The target, an Hpt domain-containing protein from Methylophaga sp.: MEKIMDNKMLFDKAQLLGRVDNDTVLVEQLMSLYIKQLSQMIESLKEALVLEDKRQVLSLAHKIKGSSVTICCQLISQKAAEIENHLINDNFNVAFIKDFISQIEHDARQFSSLLKDN

The starting nanobody, numbered sequentially along its chain: QVQLQESGGGLVQAGGSLRLSCAASGYTGGIDIMGWYRQAPGKEREFVAAIISEDEIQYADSVKGRFTISRDNAKNTVYLQMNSLKPEDTAVYYCAAVSAFGGIRLYWGQGTQVTVSS

The predicted pose of the binder on its target:
């Protein structure tokens, strides 16, 4: 039975393992570091949006995108890119940005469950 | 280029203690993870201990309760206090450092010999 959603889009563990020569302990350390930093960046991103600090929203979206690419979290990276591209195109729709932050926050919770089940 | 320098290895009787140090130099970005691996003759290198952040420390099951890792963030130096040493702890101990989120970079020291005699 095939799943409608591919969990590799949330986190491609096999790809990350390939990047670190199959060091499974290192992969778990990188996952733990990522979720901690991502949680902090999400909270800062919410705060920056409340203050309508456009520069800080862009900076944090860029950082979330980059770190998510590195750790092989394509869904989170793509959603952070939507926020980044929105701002690069001189837009600042608060509802749009808030929706993508909520989606990233949901994905972060799903990612955290993967770390616990290892 | 990051360079890691280990010190503190040597010969010790079973039940004894040693303290290893590893200093990192030559880096331009932050070091996110510092830790220790070891390789005994005829065996593959195995994880020993790591500090991922000041709040997050991990140990291999075989050393829990006997080894303590610590880090001096100002000096980017990591220490491994090894107590209650056993002959099976005999190995070359390698310092490792990871820079994670600008692209994963893994750095290794040259190793220091620890020999535990019965």
């Amino acid at each position: 039975m095939e799943k409608i959603m591919d969990n590799k889009m949330l986190f491609d563990k096999a790809q990350l393992l390939g990047r670190v020569d199959n060091d499974t302990v290192l992969v778990e350390q990188l996952m733990s570091l990522y979720i901690k930093q991502l949680s902090q960046m999400i909270e800062s991103l919410k705060e920056a949006l409340v203050l309508e600090d456009k520069r800080q929203v862009l900076s944090l979206a860029h950082k979330i995108k980059g770190s998510s690419v590195t750790i092989c979290c394509q869904l989170i990276s793509q959603k952070a890119a939507e926020i980044e591209n929105h701002l690069i195109n001189d837009n600042f729709n608060v509802a749009f940005i808030k929706d993508f932050i909520s989606q990233i926050e949901h994905d972060a919770r799903q990612f955290s469950s993967l770390l616990k089940d290892n | 280029q990051v360079q890691l320098q280990e010190s503190g290895g040597g010969l010790v009787q079973a039940g004894g203690s040693l303290r290893l140090s590893c200093a990192a130099s030559g880096y331009t970005g932050g070091i996110d993870i510092m830790g220790w691996y070891r390789q005994a003759p005829g065996k593959e290198r195995e994880f020993v201990a790591a500090i991922i952040s000041e709040d997050e420390i991990q140990y291999a099951d075989s050393v829990k309760g006997r080894f303590t890792i610590s880090r001096d963030n100002a000096k980017n130096t990591v220490y491994l206090q090894m107590n209650s040493l056993k002959p099976e702890d005999t190995a070359v101990y390698y310092c490792a450092a990871v820079s994670a989120f600008g692209g994963i970079r893994l750095y290794w020291g040259q190793g220091t010999q620890v020999t535990v005699s019965s």

The site is mostly helical. The target offers hydrophobic Leu16, Val20, Val25, Leu26, Leu30 and Leu33, polar Gln29, Ser32, Gln37 and Thr70, charged Lys36 and, in a loop, Asp23. All structures and binding outcomes here are computed, not measured. Each step is compared with the parent sequence, the best design so far.

In the binder's CDR1, Ile33 rests against the target's Leu33. Should we prioritize changing isoleucine 33 to phenylalanine?

Prediction: No, binding falls sharply. No reliable pose emerges, perhaps because the ring is too bulky for this spot.

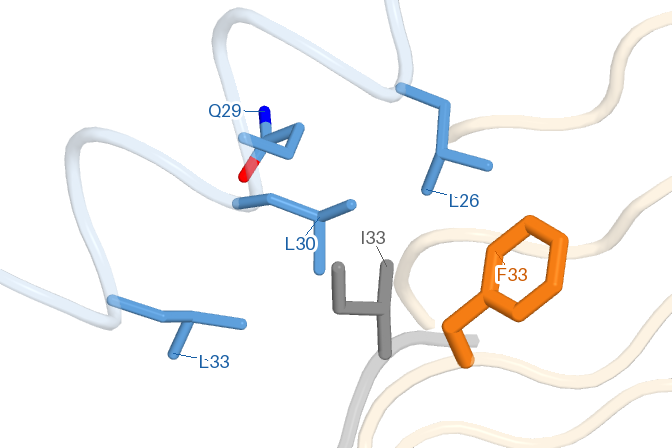
Isoleucine 33 to phenylalanine near target Leu26, Gln29, Leu30 and Leu33, with the old side chain gray, the new orange and target residues blue. The close-ups each come from a single predicted structure, whose polar contacts are dashed; only those that persist from model to model count as bonds in the text.

Ala50, in CDR2, grazes the target's Gln29. How would you rate the substitution alanine 50 to arginine?

Prediction: Very harmful, most likely. The complex cannot be placed with confidence, and a long, charged side chain may not fit here.

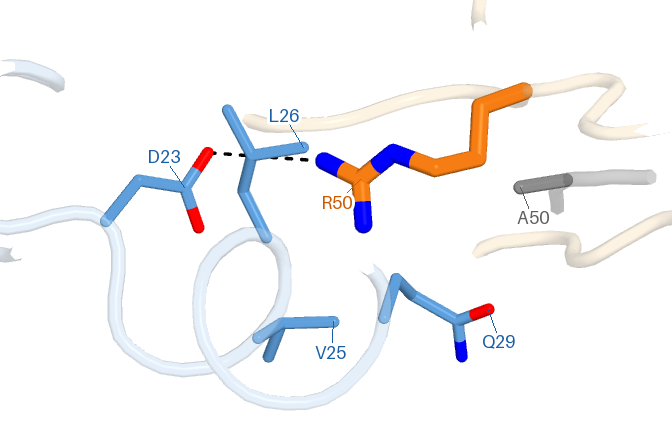
Alanine 50 to arginine, with target Asp23, Val25, Leu26 and Gln29.

Gln58, also in CDR2, hydrogen-bonds to the target's Gln29. Is glutamine 58 to aspartate an improvement or a regression?

Prediction: An improvement, and it enters the parent sequence. Aspartate keeps the hydrogen bond, while the binder's Leu106 now meets target Leu26. A shorter, charged acceptor may seat the binder more snugly.

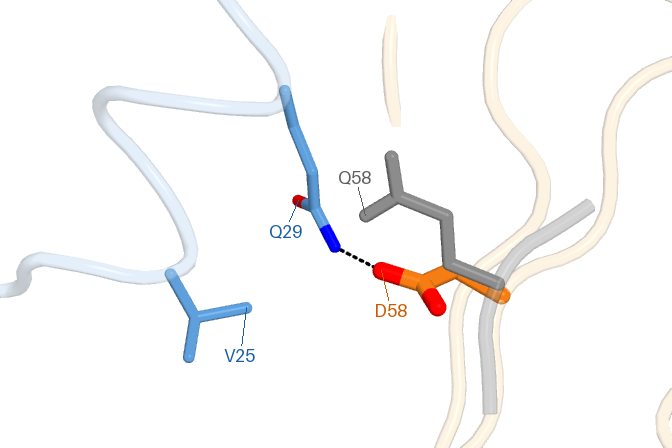
Glutamine 58 to aspartate, with target Val25 and Gln29.

Return to Ala50 and its light touch on the target's Gln29. Does alanine 50 to serine deserve priority?

Prediction: No, binding drops steeply, with no trustworthy pose. Since serine and arginine both fare badly, the position probably needs to be nonpolar as well as small.

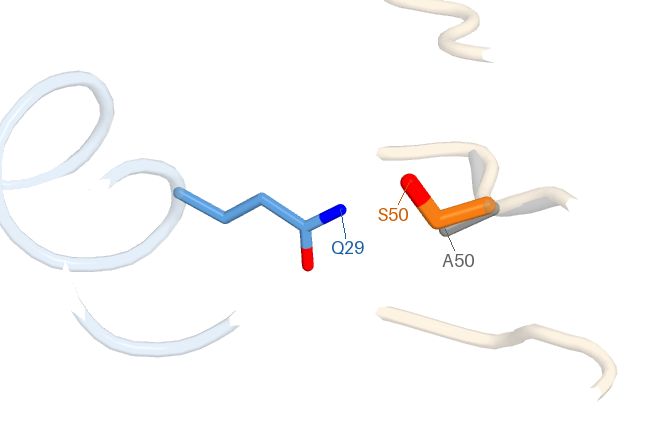
Alanine 50 to serine, laid onto the earlier design's pose, with target Gln29.

Glu56, in CDR2, hydrogen-bonds to the target's Ser32. How does glutamate 56 to methionine rate?

Prediction: Strongly harmful, most likely. The modelled complex becomes uncertain, plausibly because methionine cannot replace the carboxylate's hydrogen bond or its negative charge near target Lys36.

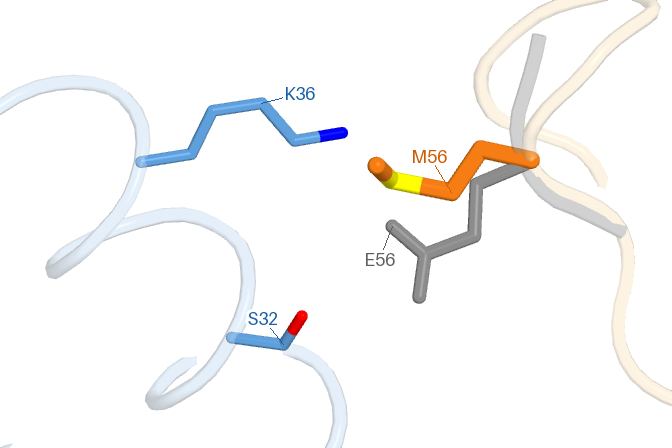
Glutamate 56 to methionine, laid onto the earlier design's pose, with target Ser32 and Lys36.

Leu106, in CDR3, lies against the target's Leu26. Is leucine 106 to arginine a gain or a setback?

Prediction: A gain, so we carry it forward. Arginine still contacts Leu26, and adds a salt bridge to target Asp23 and a hydrogen bond to the backbone of target Val20. Its hydrocarbon stem apparently does leucine's job while its charged tip reaches new partners.

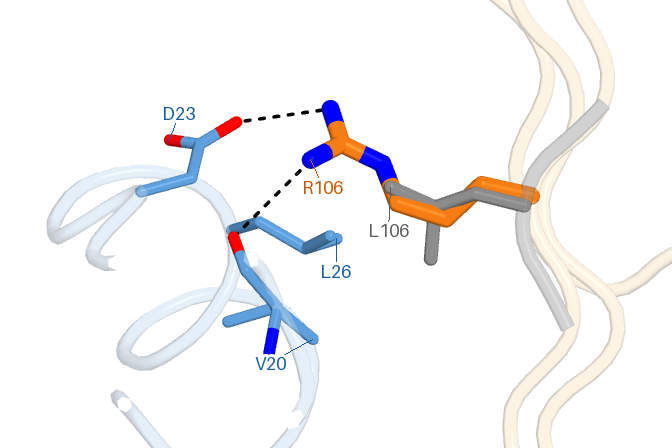
Leucine 106 to arginine, with target Val20, Asp23 and Leu26.

Gly103, in CDR3, only brushes the target's Thr70. Should we prioritize glycine 103 to leucine?

Prediction: No particular reason; binding is about unchanged, and the parent sequence stays. The backbone of binder Gly102 gains a hydrogen bond to Thr70, but leucine finds no lasting partner and may point away from the target.

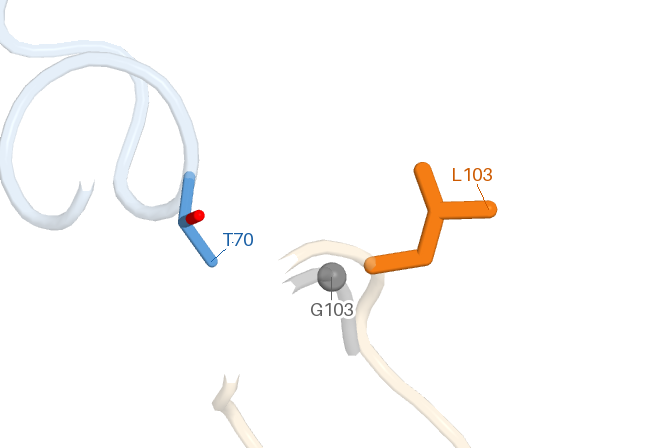
Glycine 103 to leucine, with target Thr70.

Phe101, in CDR3, initially touched the target's Leu33, Tyr34, Gln37 and Ser67, but has no stable contact in the parent sequence. How would you rate phenylalanine 101 to tryptophan?

Prediction: Neutral, most likely, so it is not kept. The larger ring reaches Gln37 and Ser67, but leaning on these polar residues seems to add little.

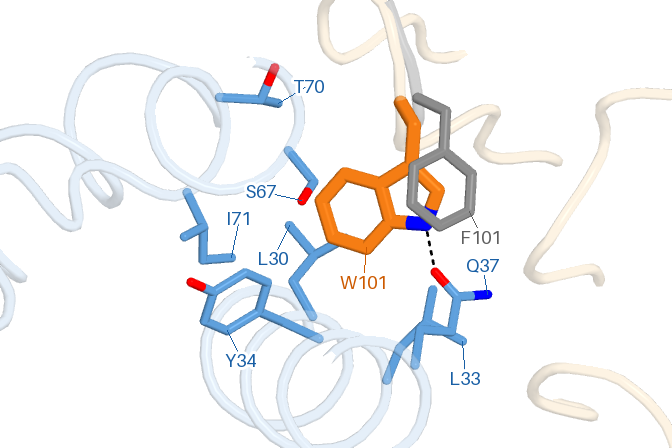
Phenylalanine 101 to tryptophan, with target Leu30, Leu33, Tyr34, Gln37, Ser67, Thr70 and Ile71.

Phe101 still lacks a firm partner, and Gly103 skims the target's Thr70. Do phenylalanine 101 to leucine and glycine 103 to proline together make an improvement or a regression?

Prediction: Neither; the pair performs on par and is set aside. Neither new residue holds a contact, though binder Gly102 bonds to Thr70 through its backbone and Arg106 presses against target Asp23. This stretch of loop appears tolerant.

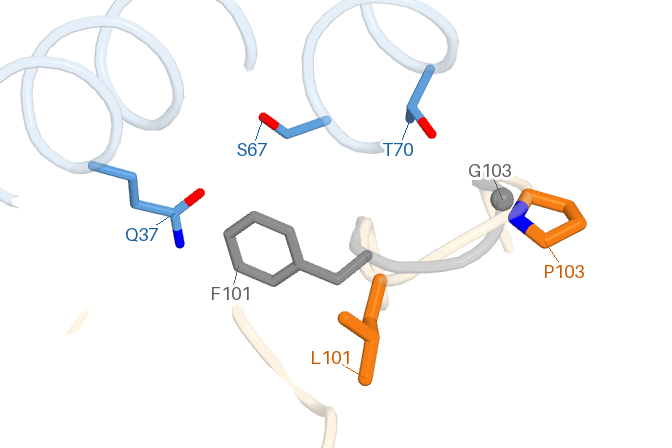
Phenylalanine 101 to leucine and glycine 103 to proline, with target Gln37, Ser67 and Thr70.

Consider the unengaged Phe101 again. Is phenylalanine 101 to glutamate worth prioritizing?

Prediction: Not especially; binding stays much the same, and we keep phenylalanine. Glutamate makes no persistent contact, the backbone of binder Gly103 bonds to target Thr70, and Arg106 leaves target Leu26. With aromatic, aliphatic and acidic residues all comparable, position 101 probably contributes little.

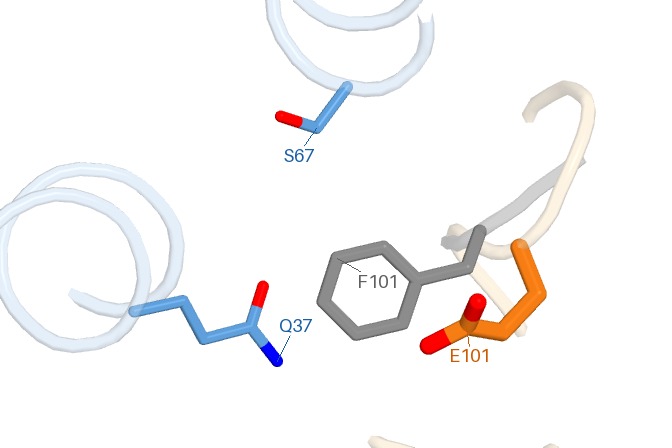
Phenylalanine 101 to glutamate, with target Gln37 and Ser67.

Glu56 bonds to the target's Ser32, while Ala100 in CDR3 lightly touches its Leu30, Leu33 and Thr70. How do you rate glutamate 56 to histidine together with alanine 100 to histidine?

Prediction: Harmful, most likely. His56 loses hold of the target, His100 merely grazes target Gln37, and Arg106 gains contact with target Asp23. The lost carboxylate or crowding at position 100 could be responsible; this step cannot separate them.

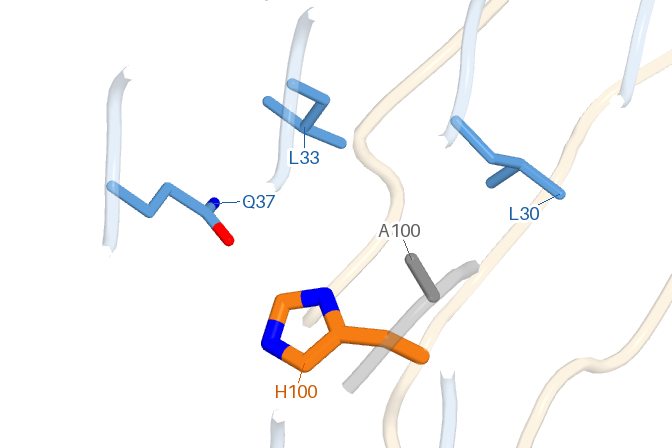
Alanine 100 to histidine, with target Leu30, Leu33 and Gln37.

The parent sequence retains Glu56 and its bond to the target's Ser32. Is glutamate 56 to leucine an advance or a regression?

Prediction: A regression. Leucine lies against target Lys36 but offers neither a hydrogen bond nor an opposite charge. Every variant lacking this glutamate does worse, suggesting that the acid matters.

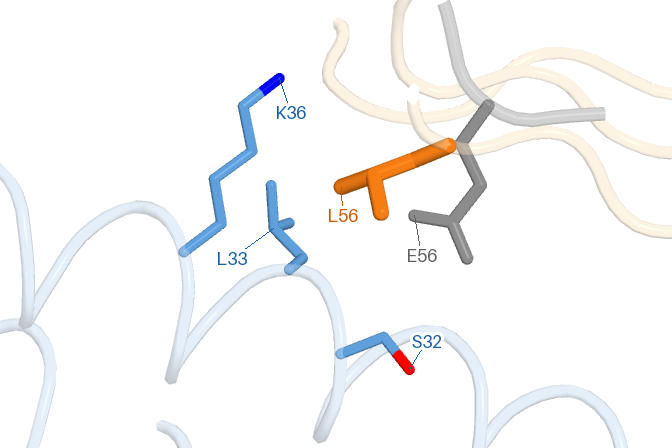
Glutamate 56 to leucine, with target Ser32, Leu33 and Lys36.

Asp58 hydrogen-bonds to the target's Gln29. Should aspartate 58 to isoleucine be a priority?

Prediction: No, binding falls. Isoleucine makes only glancing contact with Gln29. Binder Phe101 regains target Leu33 and Tyr34, and Arg106 trades contact with Leu26 for closer packing against Asp23, but these shifts apparently cannot repay the lost hydrogen bond.

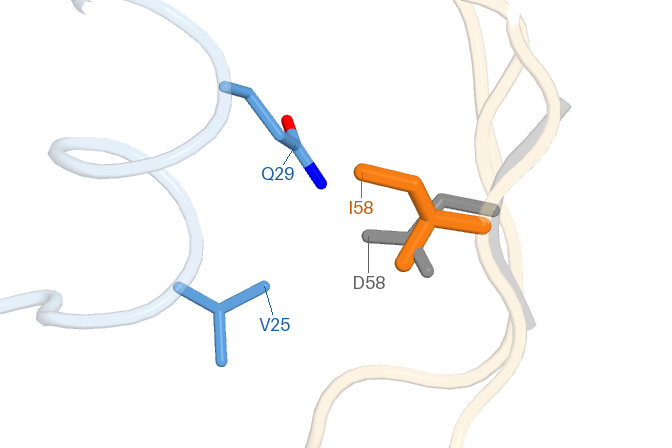
Aspartate 58 to isoleucine, with target Val25 and Gln29.

Ser53, in CDR2, skims the target's Leu33, and Ala100 sits loosely by its Leu30, Leu33 and Thr70. How would you rate serine 53 to glycine with alanine 100 to valine?

Prediction: Beneficial, most likely, and both join the parent sequence. Gly53 still only skims Leu33, whereas Val100 settles against it. Binder Ile33 gains target Leu30, and Glu56 forms a salt bridge with target Lys36. The fit may be closer overall, but neither substitution can be credited alone.

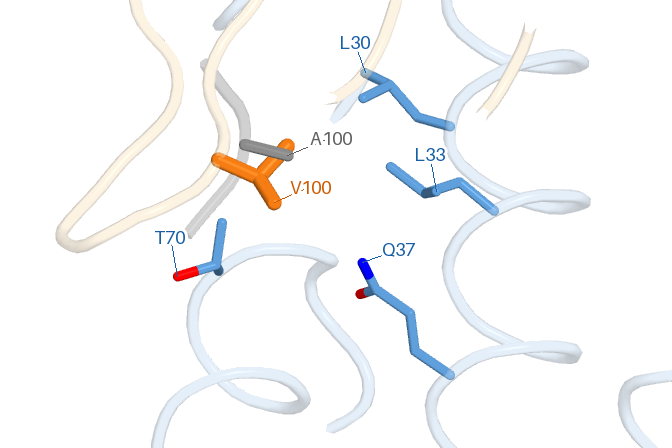
Alanine 100 to valine, with target Leu30, Leu33, Gln37 and Thr70.

Now Asp58 bonds to the target's Gln29 and Val100 rests on its Leu33. Is aspartate 58 to isoleucine plus valine 100 to leucine an improvement or a regression?

Prediction: A large regression. Ile58 again forfeits the hydrogen bond, Leu100 shifts to target Leu30, and Arg106 presses on target Asp23. Isoleucine was already unfavorable alone; the longer leucine may add strain, though its share is uncertain.

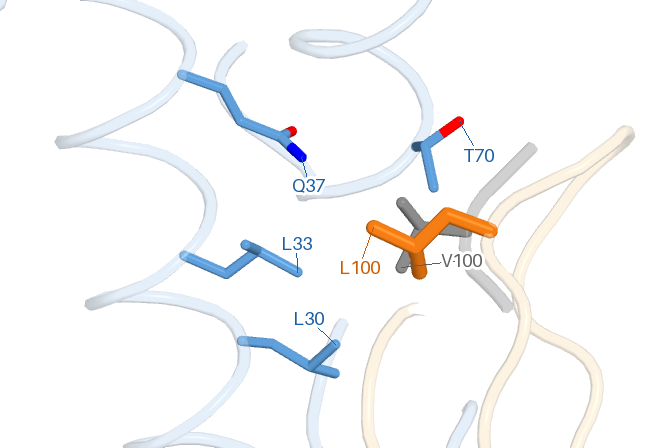
Valine 100 to leucine, with target Leu30, Leu33, Gln37 and Thr70.

Val100 remains against the target's Leu33. Should we prioritize valine 100 to threonine?

Prediction: No particular reason; binding is about level, so valine stays. Threonine only brushes target Leu30, Leu33 and Thr70, and the salt bridge from Glu56 to target Lys36 disappears. These contacts do not explain the tie, though threonine's similar size might.

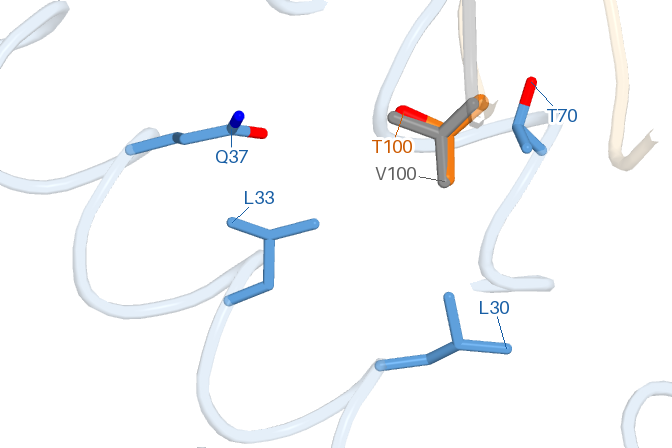
Valine 100 to threonine, with target Leu30, Leu33, Gln37 and Thr70.

The best design carries serine 53 to glycine, glutamine 58 to aspartate, alanine 100 to valine and leucine 106 to arginine. It is predicted to bind far better than the start, with a confidently modelled interface.

Its sequence: QVQLQESGGGLVQAGGSLRLSCAASGYTGGIDIMGWYRQAPGKEREFVAAIIGEDEIDYADSVKGRFTISRDNAKNTVYLQMNSLKPEDTAVYYCAAVSVFGGIRRYWGQGTQVTVSS

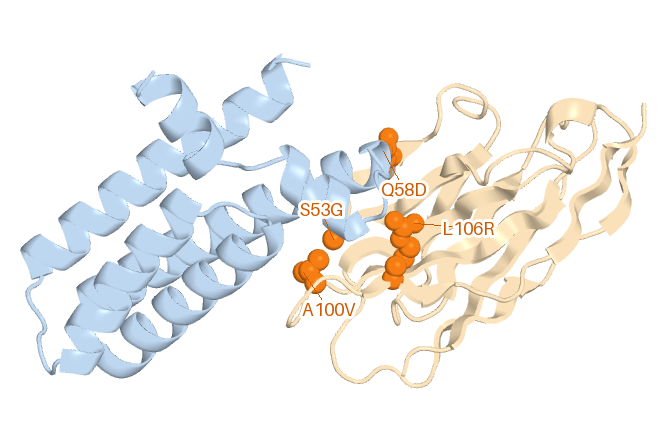
The final complex, with the target pale blue, the binder pale orange and side chains that differ from the start as orange spheres.

So what does this target want? The predictions favor a compact hydrophobic center. Binder Ile33, Ile52, Val98 and Val100 cover the target's Leu26, Leu30 and Leu33 between them, flanked by Phe47 on Val25 and Ile104 on Val20 and Thr70. Around that center they favor matched polar partners: Glu56 for target Ser32 and Lys36, Asp58 for Gln29, and Arg106 for Asp23 and the Val20 backbone, with Tyr37 also bonding to Asp23.

They favor alanine at binder position 50 and a small branched residue at 100, tested alongside Gly53, while positions 101 and 103 tolerate variety. They argue against an aromatic ring at 33, polar residues at 50, hydrophobic replacements for the acids at 56 and 58 and, less certainly, anything larger than valine at 100.